Substitutions in a minibinder against a Bacteroidales PepSY-like protein

The target is a putative beta-lactamase-inhibitor-like PepSY-like domain-containing protein from Bacteroidales.

Target sequence: MKKLFALFIGLAALQTVACADDKPIALKDLPAAAQQFLKQYFPDVKATYAKVDNDLWGKNYDVLMADGSSVEFDKNGNWTDVSCKASQVPAAVIPQAIRNHVAQQHPDQRIVSIDRDSKDYEVKLSNGVELKFDLKFNLIGFDD

Starting binder sequence: SLSPDEIYIIKVRTLHNMMETVVDMIEKEKDPKTKKELEELYAFLAETLYKVWKGHKRYEKAQKANN

Predicted structure:
């Protein structure tokens, strides 16, 4: 009862502050694939809030985790951005070629953020270095 | 000094911890007037956390647009 009561109070408060561009949603209203992703890769961290954003590219979903991590999903529930600023992105989320590059070229760094779109992957390291890879995992950009 | 990301993480974790503490207090509180005040505090913390999160998402989008 404690968690249901807290969720009810929190959800009601959020609906009064919702902006025109995005809307809070219940966690159960995330796409099934997004819910499965969170269960698989963030099993020990609670999702605190979710929202849906409807822009020129269609619907997307943002999720805030209790440790400050966040995940964004496309309309189908496929992840597009995983950010774990206080920890690191779970290794299984990251393509092996990208993990190997970082392990070899930046051995003391953790991957704290990864995003992807139709053209590339962008990766942020714990020291602030940003890497860009094409879809065949060739390094195409570097920014420190 | 602390970066914007570090400050953000501190805010999120602090607000989340305070919200859990307030829920525990609500469950133990027997006086209806005090319980209502605690519920209002919880609602304020929840609104604050949501605004902190949205504000940081806007900051992140602005950083990407500058790159």
């Amino acid at each position: 009862m404690k968690k249901l009561f807290a969720l009810f109070i929190g959800l009601a408060a959020l609906q009064t502050v919702a902006c025109a561009d995005d809307k809070p949603i219940a966690l159960k209203d995330l796409p099934a694939a997004a819910q499965q992703f969170l269960k698989q890769y963030f099993p020990d961290v609670k999702a605190t809030y979710a929202k849906v954003d409807n822009d020129l590219w269609g619907k997307n979903y943002d999720v805030l985790m209790a440790d400050g991590s966040s995940v964004e999903f496309d309309k189908n529930g496929n992840w597009t951005d995983v950010s774990c600023k206080a920890s690191q992105v779970p290794a299984a989320v990251i393509p092996q070629a990208i993990r190997n590059h970082v392990a070899q070229q930046h051995p003391d760094q953790r991957i704290v953020s990864i995003d992807r779109d139709s053209k590339d992957y962008e990766v942020k390291l714990s020291n602030g270095v940003e890497l860009k890879f094409d879809l065949k995992f060739n390094l195409i950009g570097f920014d420190d | 000094s602390l970066s914007p990301d570090e400050i953000y993480i501190i805010k999120v974790r602090t607000l989340h911890n305070m919200m859990e503490t307030v829920v525990d207090m609500i469950e133990k509180e027997k006086d209806p007037k005090t319980k209502k005040e605690l519920e209002e505090l919880y609602a304020f913390l929840a609104e604050t956390l949501y605004k902190v999160w949205k504000g940081h998402k806007r900051y992140e989008k602005a950083q990407k647009a500058n790159n």

All structures and effects on binding described here are a model's predictions, plausible but not measured.

Step 1 introduces W53Y/E60R into the starting binder, and predicted affinity falls sharply. Originally, W53 on the binder's second helix lies against target strand residues Y49, K51, D62, V63 and L64, while binder E60 forms a salt bridge with target K85. The variant cannot be placed reliably. A smaller ring and a positive charge facing a lysine could each contribute.

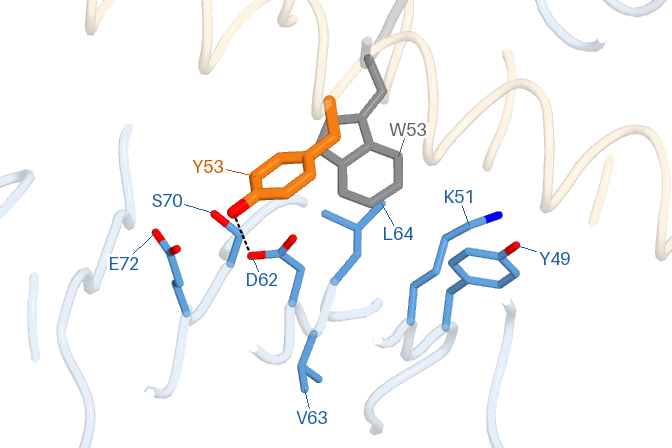
W53Y near target Y49, K51, D62, V63 and L64, with the old side chain in gray, the new one in orange and target residues in blue. Dashes in these pictures mark polar contacts in a single prediction; only those that persist from model to model count as bonds in the text.

In step 2, M19F/Y42V reduces predicted binding. Binder M19, on the first helix, only grazes target Y49, whereas binder Y42 packs against target A6 and I9 and hydrogen-bonds to the A6 backbone. Valine lacks both the reach and the hydroxyl of tyrosine, but with no dependable pose, the loss cannot be assigned to either substitution.

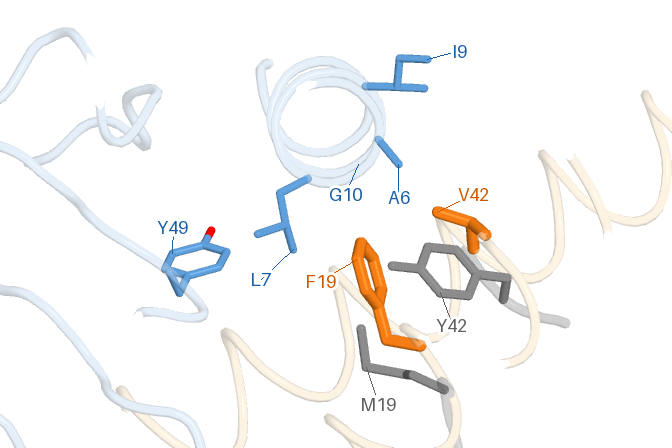
M19F/Y42V with target A6, I9 and Y49.

Step 3, E39Q, is disfavored by the calculation. Binder E39, on the second helix, rests against F5 near the target's N-terminus. Glutamine removes the charge while keeping nearly the same shape, and the variant's placement is too uncertain to explain the result.

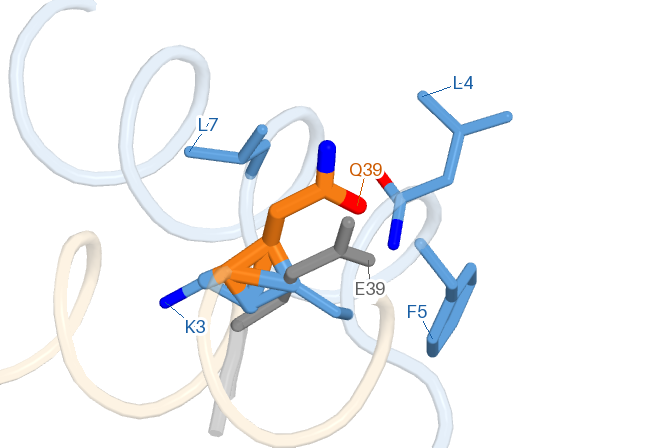
E39Q beside target L4, F5 and L7.

H16K, in step 4, is predicted to diminish binding. The histidine, on the binder's first helix, packs against target loop residue A66. A flexible, charged lysine may fit there less well than a compact ring, although no reliable pose is available to show this.

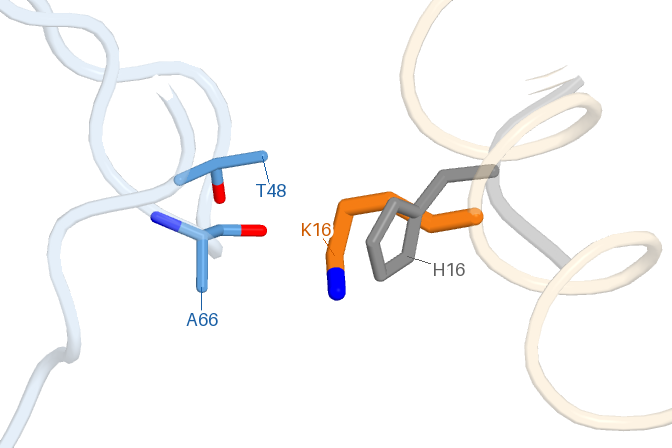
H16K with target T48 and A66.

With A43V/W53V in step 5, predicted binding is essentially unchanged. Binder position 43 remains at the fringe of the target's N-terminal segment, and V53 keeps only target L64 from the tryptophan's broad footprint. The binder shifts: its R13 gains packing and a backbone hydrogen bond at target A86, while its I9 leaves target G68 and K85. The new contacts may offset the lost ones. The starting design remains the running best.

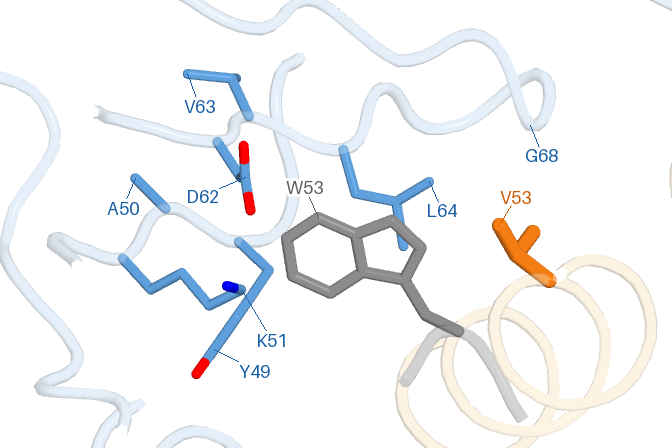
A43V/W53V, viewed at position 53 with target Y49, K51, D62 and L64.

Step 6 makes A46Q, and predicted affinity rises. On the binder's second helix, the alanine's backbone hydrogen bond to target Y49 gives way to packing by the longer glutamine. As the pose moves, binder V12, L49 and Y50 gain contacts with target L64, T48 and D22, respectively, while binder V23 and I26 release target K2 and F5, and binder I9 leaves target G68. Closer seating on the target's strands plausibly outweighs these losses. A46Q enters the running best.

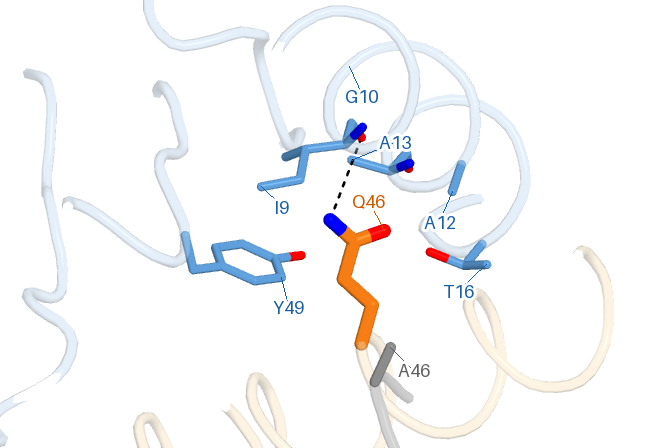
A46Q with target Y49 and nearby I9, A12 and A13.

Step 7, Y8F, brings a large predicted gain. Either ring at this position on the binder's first helix only brushes target L64 and G68, and the added contact is between binder V12 and target A66. Removing a hydroxyl may suit this nonpolar neighborhood, but the contacts do not account for the size of the effect. Y8F is carried forward.

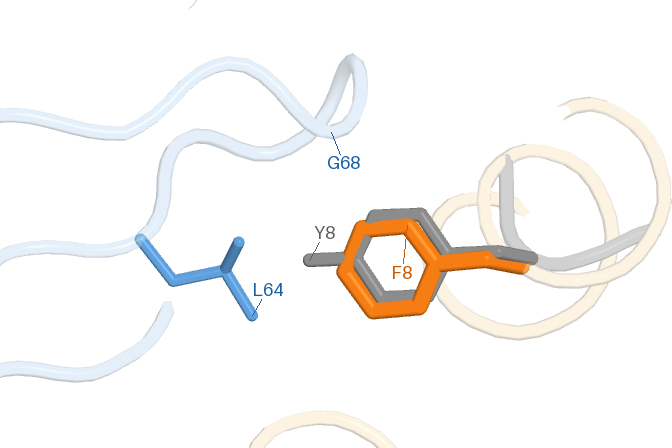
Y8F near target L64 and G68.

In step 8, M19K/T21I improves predicted binding. Binder M19 makes only slight contact with target T48, whereas K19 hydrogen-bonds to both the backbone and the side chain of that strand residue. Binder position 21 has no persistent target contact before or after. The lysine's ability to donate hydrogen bonds is the likelier explanation, though neither substitution is tested alone. Both join the running best, which now carries Y8F/M19K/T21I/A46Q.

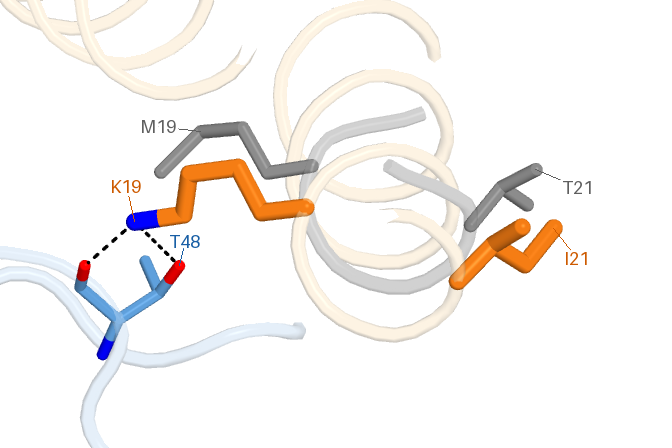
M19K/T21I with target T48.

Step 9 applies D5E/W53Y, and predicted affinity falls. The longer E5, near the binder's N-terminus, touches target K85 but loses the aspartate's salt bridge. Binder Y53 hydrogen-bonds to target D62 and packs against D62, L64 and S70, giving up Y49, K51 and V63. In the shifted pose, binder Q46 also leaves target Y49, although binder K57 pairs with target E72 and escapes the like charge of target K51. Either substitution may be responsible, and neither is kept.

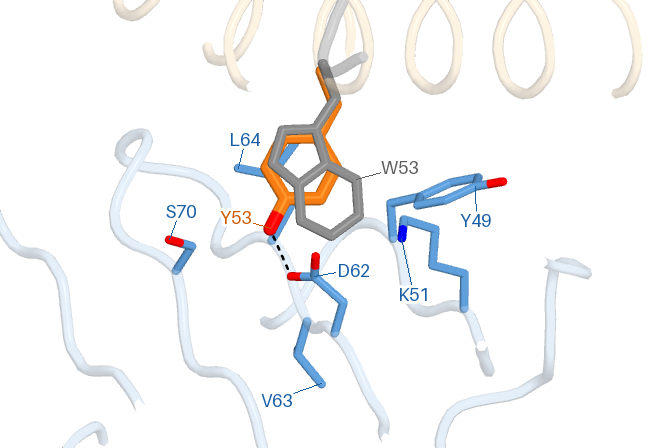
D5E/W53Y, viewed at position 53 with target Y49, K51, D62, L64 and S70.

W53N alone, in step 10, gives a predicted loss. The small, polar asparagine retains only target L64, and the binder again shifts so that its Q46 loses target Y49. Binder F8 now reaches target L64, without making up the difference. The tryptophan's broad surface appears useful in this design, although step 5 shows that it can be replaced without net cost in another sequence and pose.

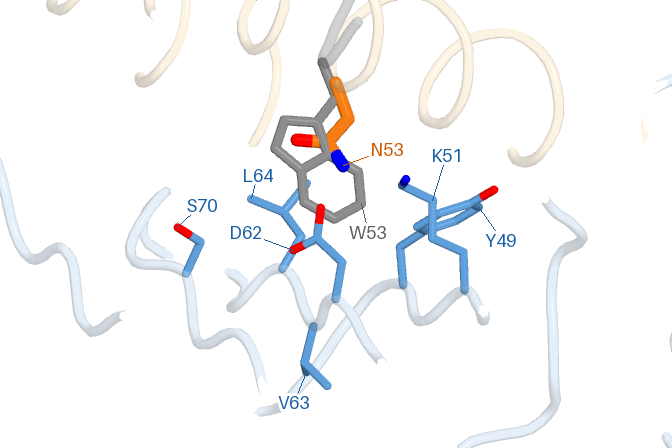
W53N with target Y49, K51, D62, V63 and L64.

The calculation disfavors L49Y in step 11. The leucine, on the binder's second helix, fits against target T48, Y49 and L64. Tyrosine adds a hydrogen bond to T48 but loses L64, and the pose changes. Binder K19 loses a hydrogen bond to target T48, and binder Y50 loses its hydrogen bond to target D22 and its packing against target Y49. The larger ring probably displaces its neighbors, at a cost that a new salt bridge from binder K64 to target E130 does not recover.

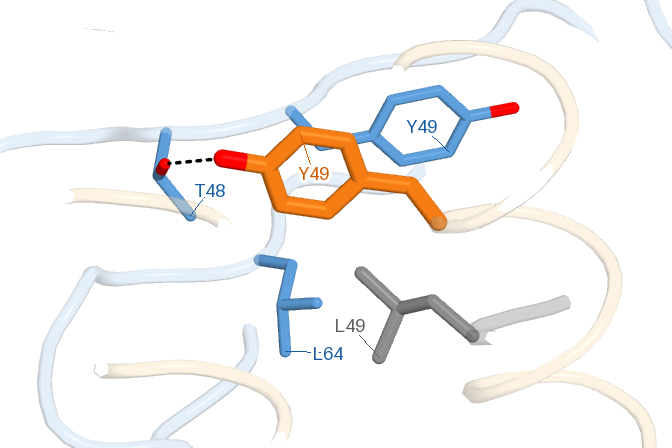
Binder L49Y with target T48, Y49 and L64.

Step 12, K51R, leaves predicted binding about where it was. Neither side chain at this position on the binder's second helix holds a contact with the target, and the charge is conserved. The running best keeps its lysine.

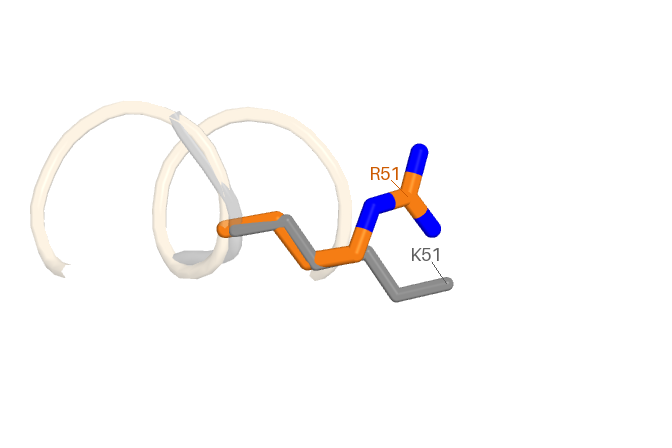
Binder K51R, with no target residue near enough to draw.

Step 13 combines E40M/K51R, with no appreciable change in predicted affinity. Both positions previously lack stable target contacts. In a shifted pose, binder M40 meets target I9, binder R51 meets target Q15, and binder F44 meets target F8 and A12. All these partners lie in the target's N-terminal segment, suggesting that extra packing there is worth little. The pair is not retained.

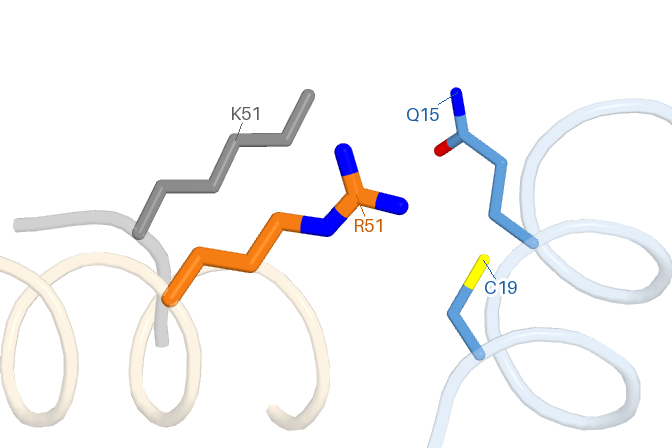
E40M/K51R, viewed at binder position 51 with target Q15 and C19.

R13M, in step 14, is neutral in the calculation. The pose moves, but methionine, like arginine, only skims target loop residues A66 and D67 from the binder's first helix. The positive charge apparently contributes little despite the nearby aspartate. The running best is unchanged.

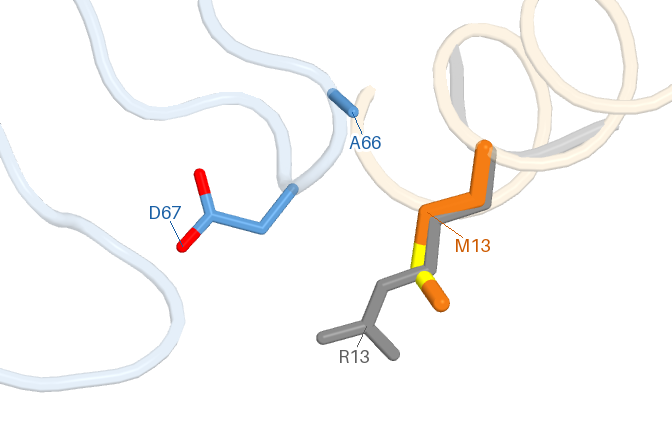
R13M near target A66 and D67, with the old binder superposed on the new pose.

Step 15 tests E40M alone, and predicted binding is effectively unchanged. Neither glutamate nor methionine at this binder position maintains a target contact, so the packing against target I9 seen in step 13 does not recur. The substitution is not kept.

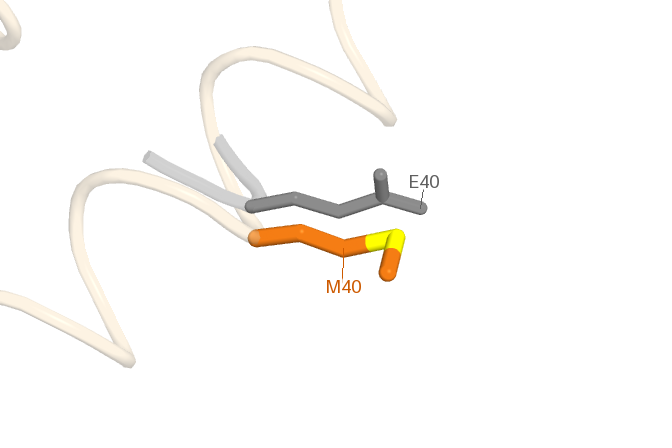
E40M, with no target residue within drawing distance.

In step 16, H16I is predicted to diminish binding greatly. In the running best, binder H16 packs against target K46, T48 and A66 and hydrogen-bonds to T48. The branched isoleucine side chain cannot form that bond, and the variant has no trustworthy pose. Together with H16K, this suggests that the site prefers histidine's combination of a flat shape and polar atoms.

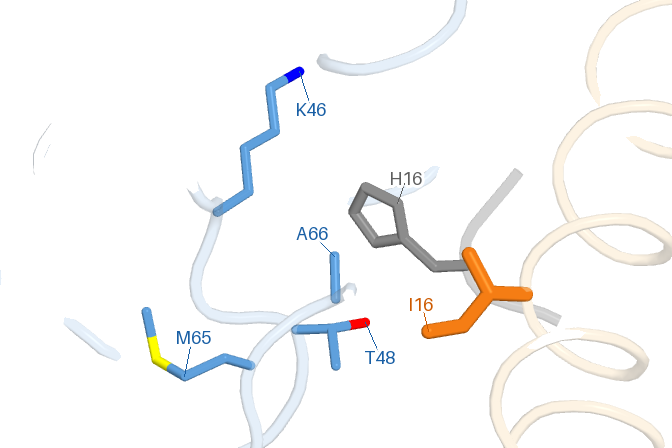
H16I with target K46, T48, M65 and A66.

Step 17, E20V, produces neither a clear predicted gain nor a loss. Valine removes the salt bridge from the binder's first helix to target K46 and makes no lasting contact of its own. As the pose shifts, binder H16 also leaves K46, while binder L41 meets target F5. The salt bridge seems dispensable or readily compensated, and the running best keeps E20.

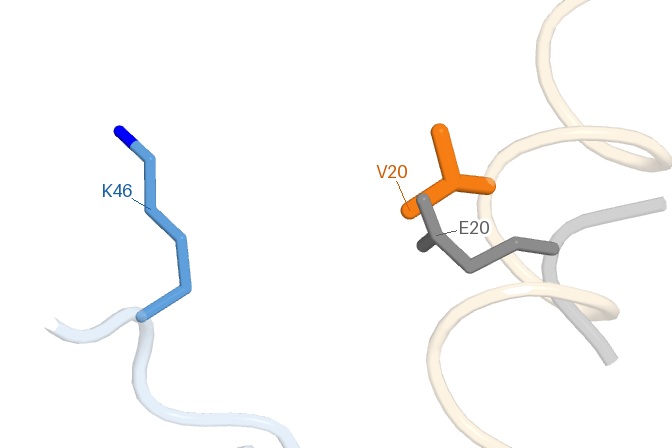
E20V beside target K46.

The best design overall is that of step 8, Y8F/M19K/T21I/A46Q. Its predicted binding is greatly improved over the start, and its interface is modelled with confidence.

Final binder sequence: SLSPDEIFIIKVRTLHNMKEIVVDMIEKEKDPKTKKELEELYAFLQETLYKVWKGHKRYEKAQKANN

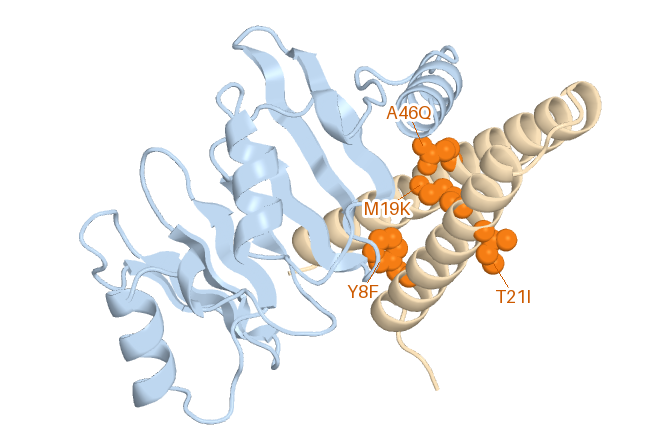
The final complex, with the target in pale blue, the binder in pale orange and side chains that differ from the start as orange spheres.

The predictions favor a binder that covers the target's strand surface around T48, Y49 and L64 and reaches the adjoining A66 loop. On the binder's second helix, this means glutamine at 46 against target Y49, leucine at 49 against target T48, Y49 and L64, and a broad tryptophan at 53, with Y50 hydrogen-bonding to target D22. On the first helix, the preferred residues are phenylalanine rather than tyrosine at 8 and histidine at 16, with V12 packing against target L64, A66 and G68. Lysine at 19, tested only together with I21, supplies further hydrogen bonds to target T48. At the edges, binder D5 and E60 pair with target K85, and binder K57 with target D62, although their individual contributions are not isolated.

The calculation argues against lysine or isoleucine at binder position 16, tyrosine at 49, asparagine at 53 and, in the starting design, glutamine at 39. Tyrosine at 53 is disfavored in both combinations tried. Binder positions 13, 20, 40 and 51 tolerate the substitutions tested, and added packing against the target's N-terminal segment brings no evident predicted gain.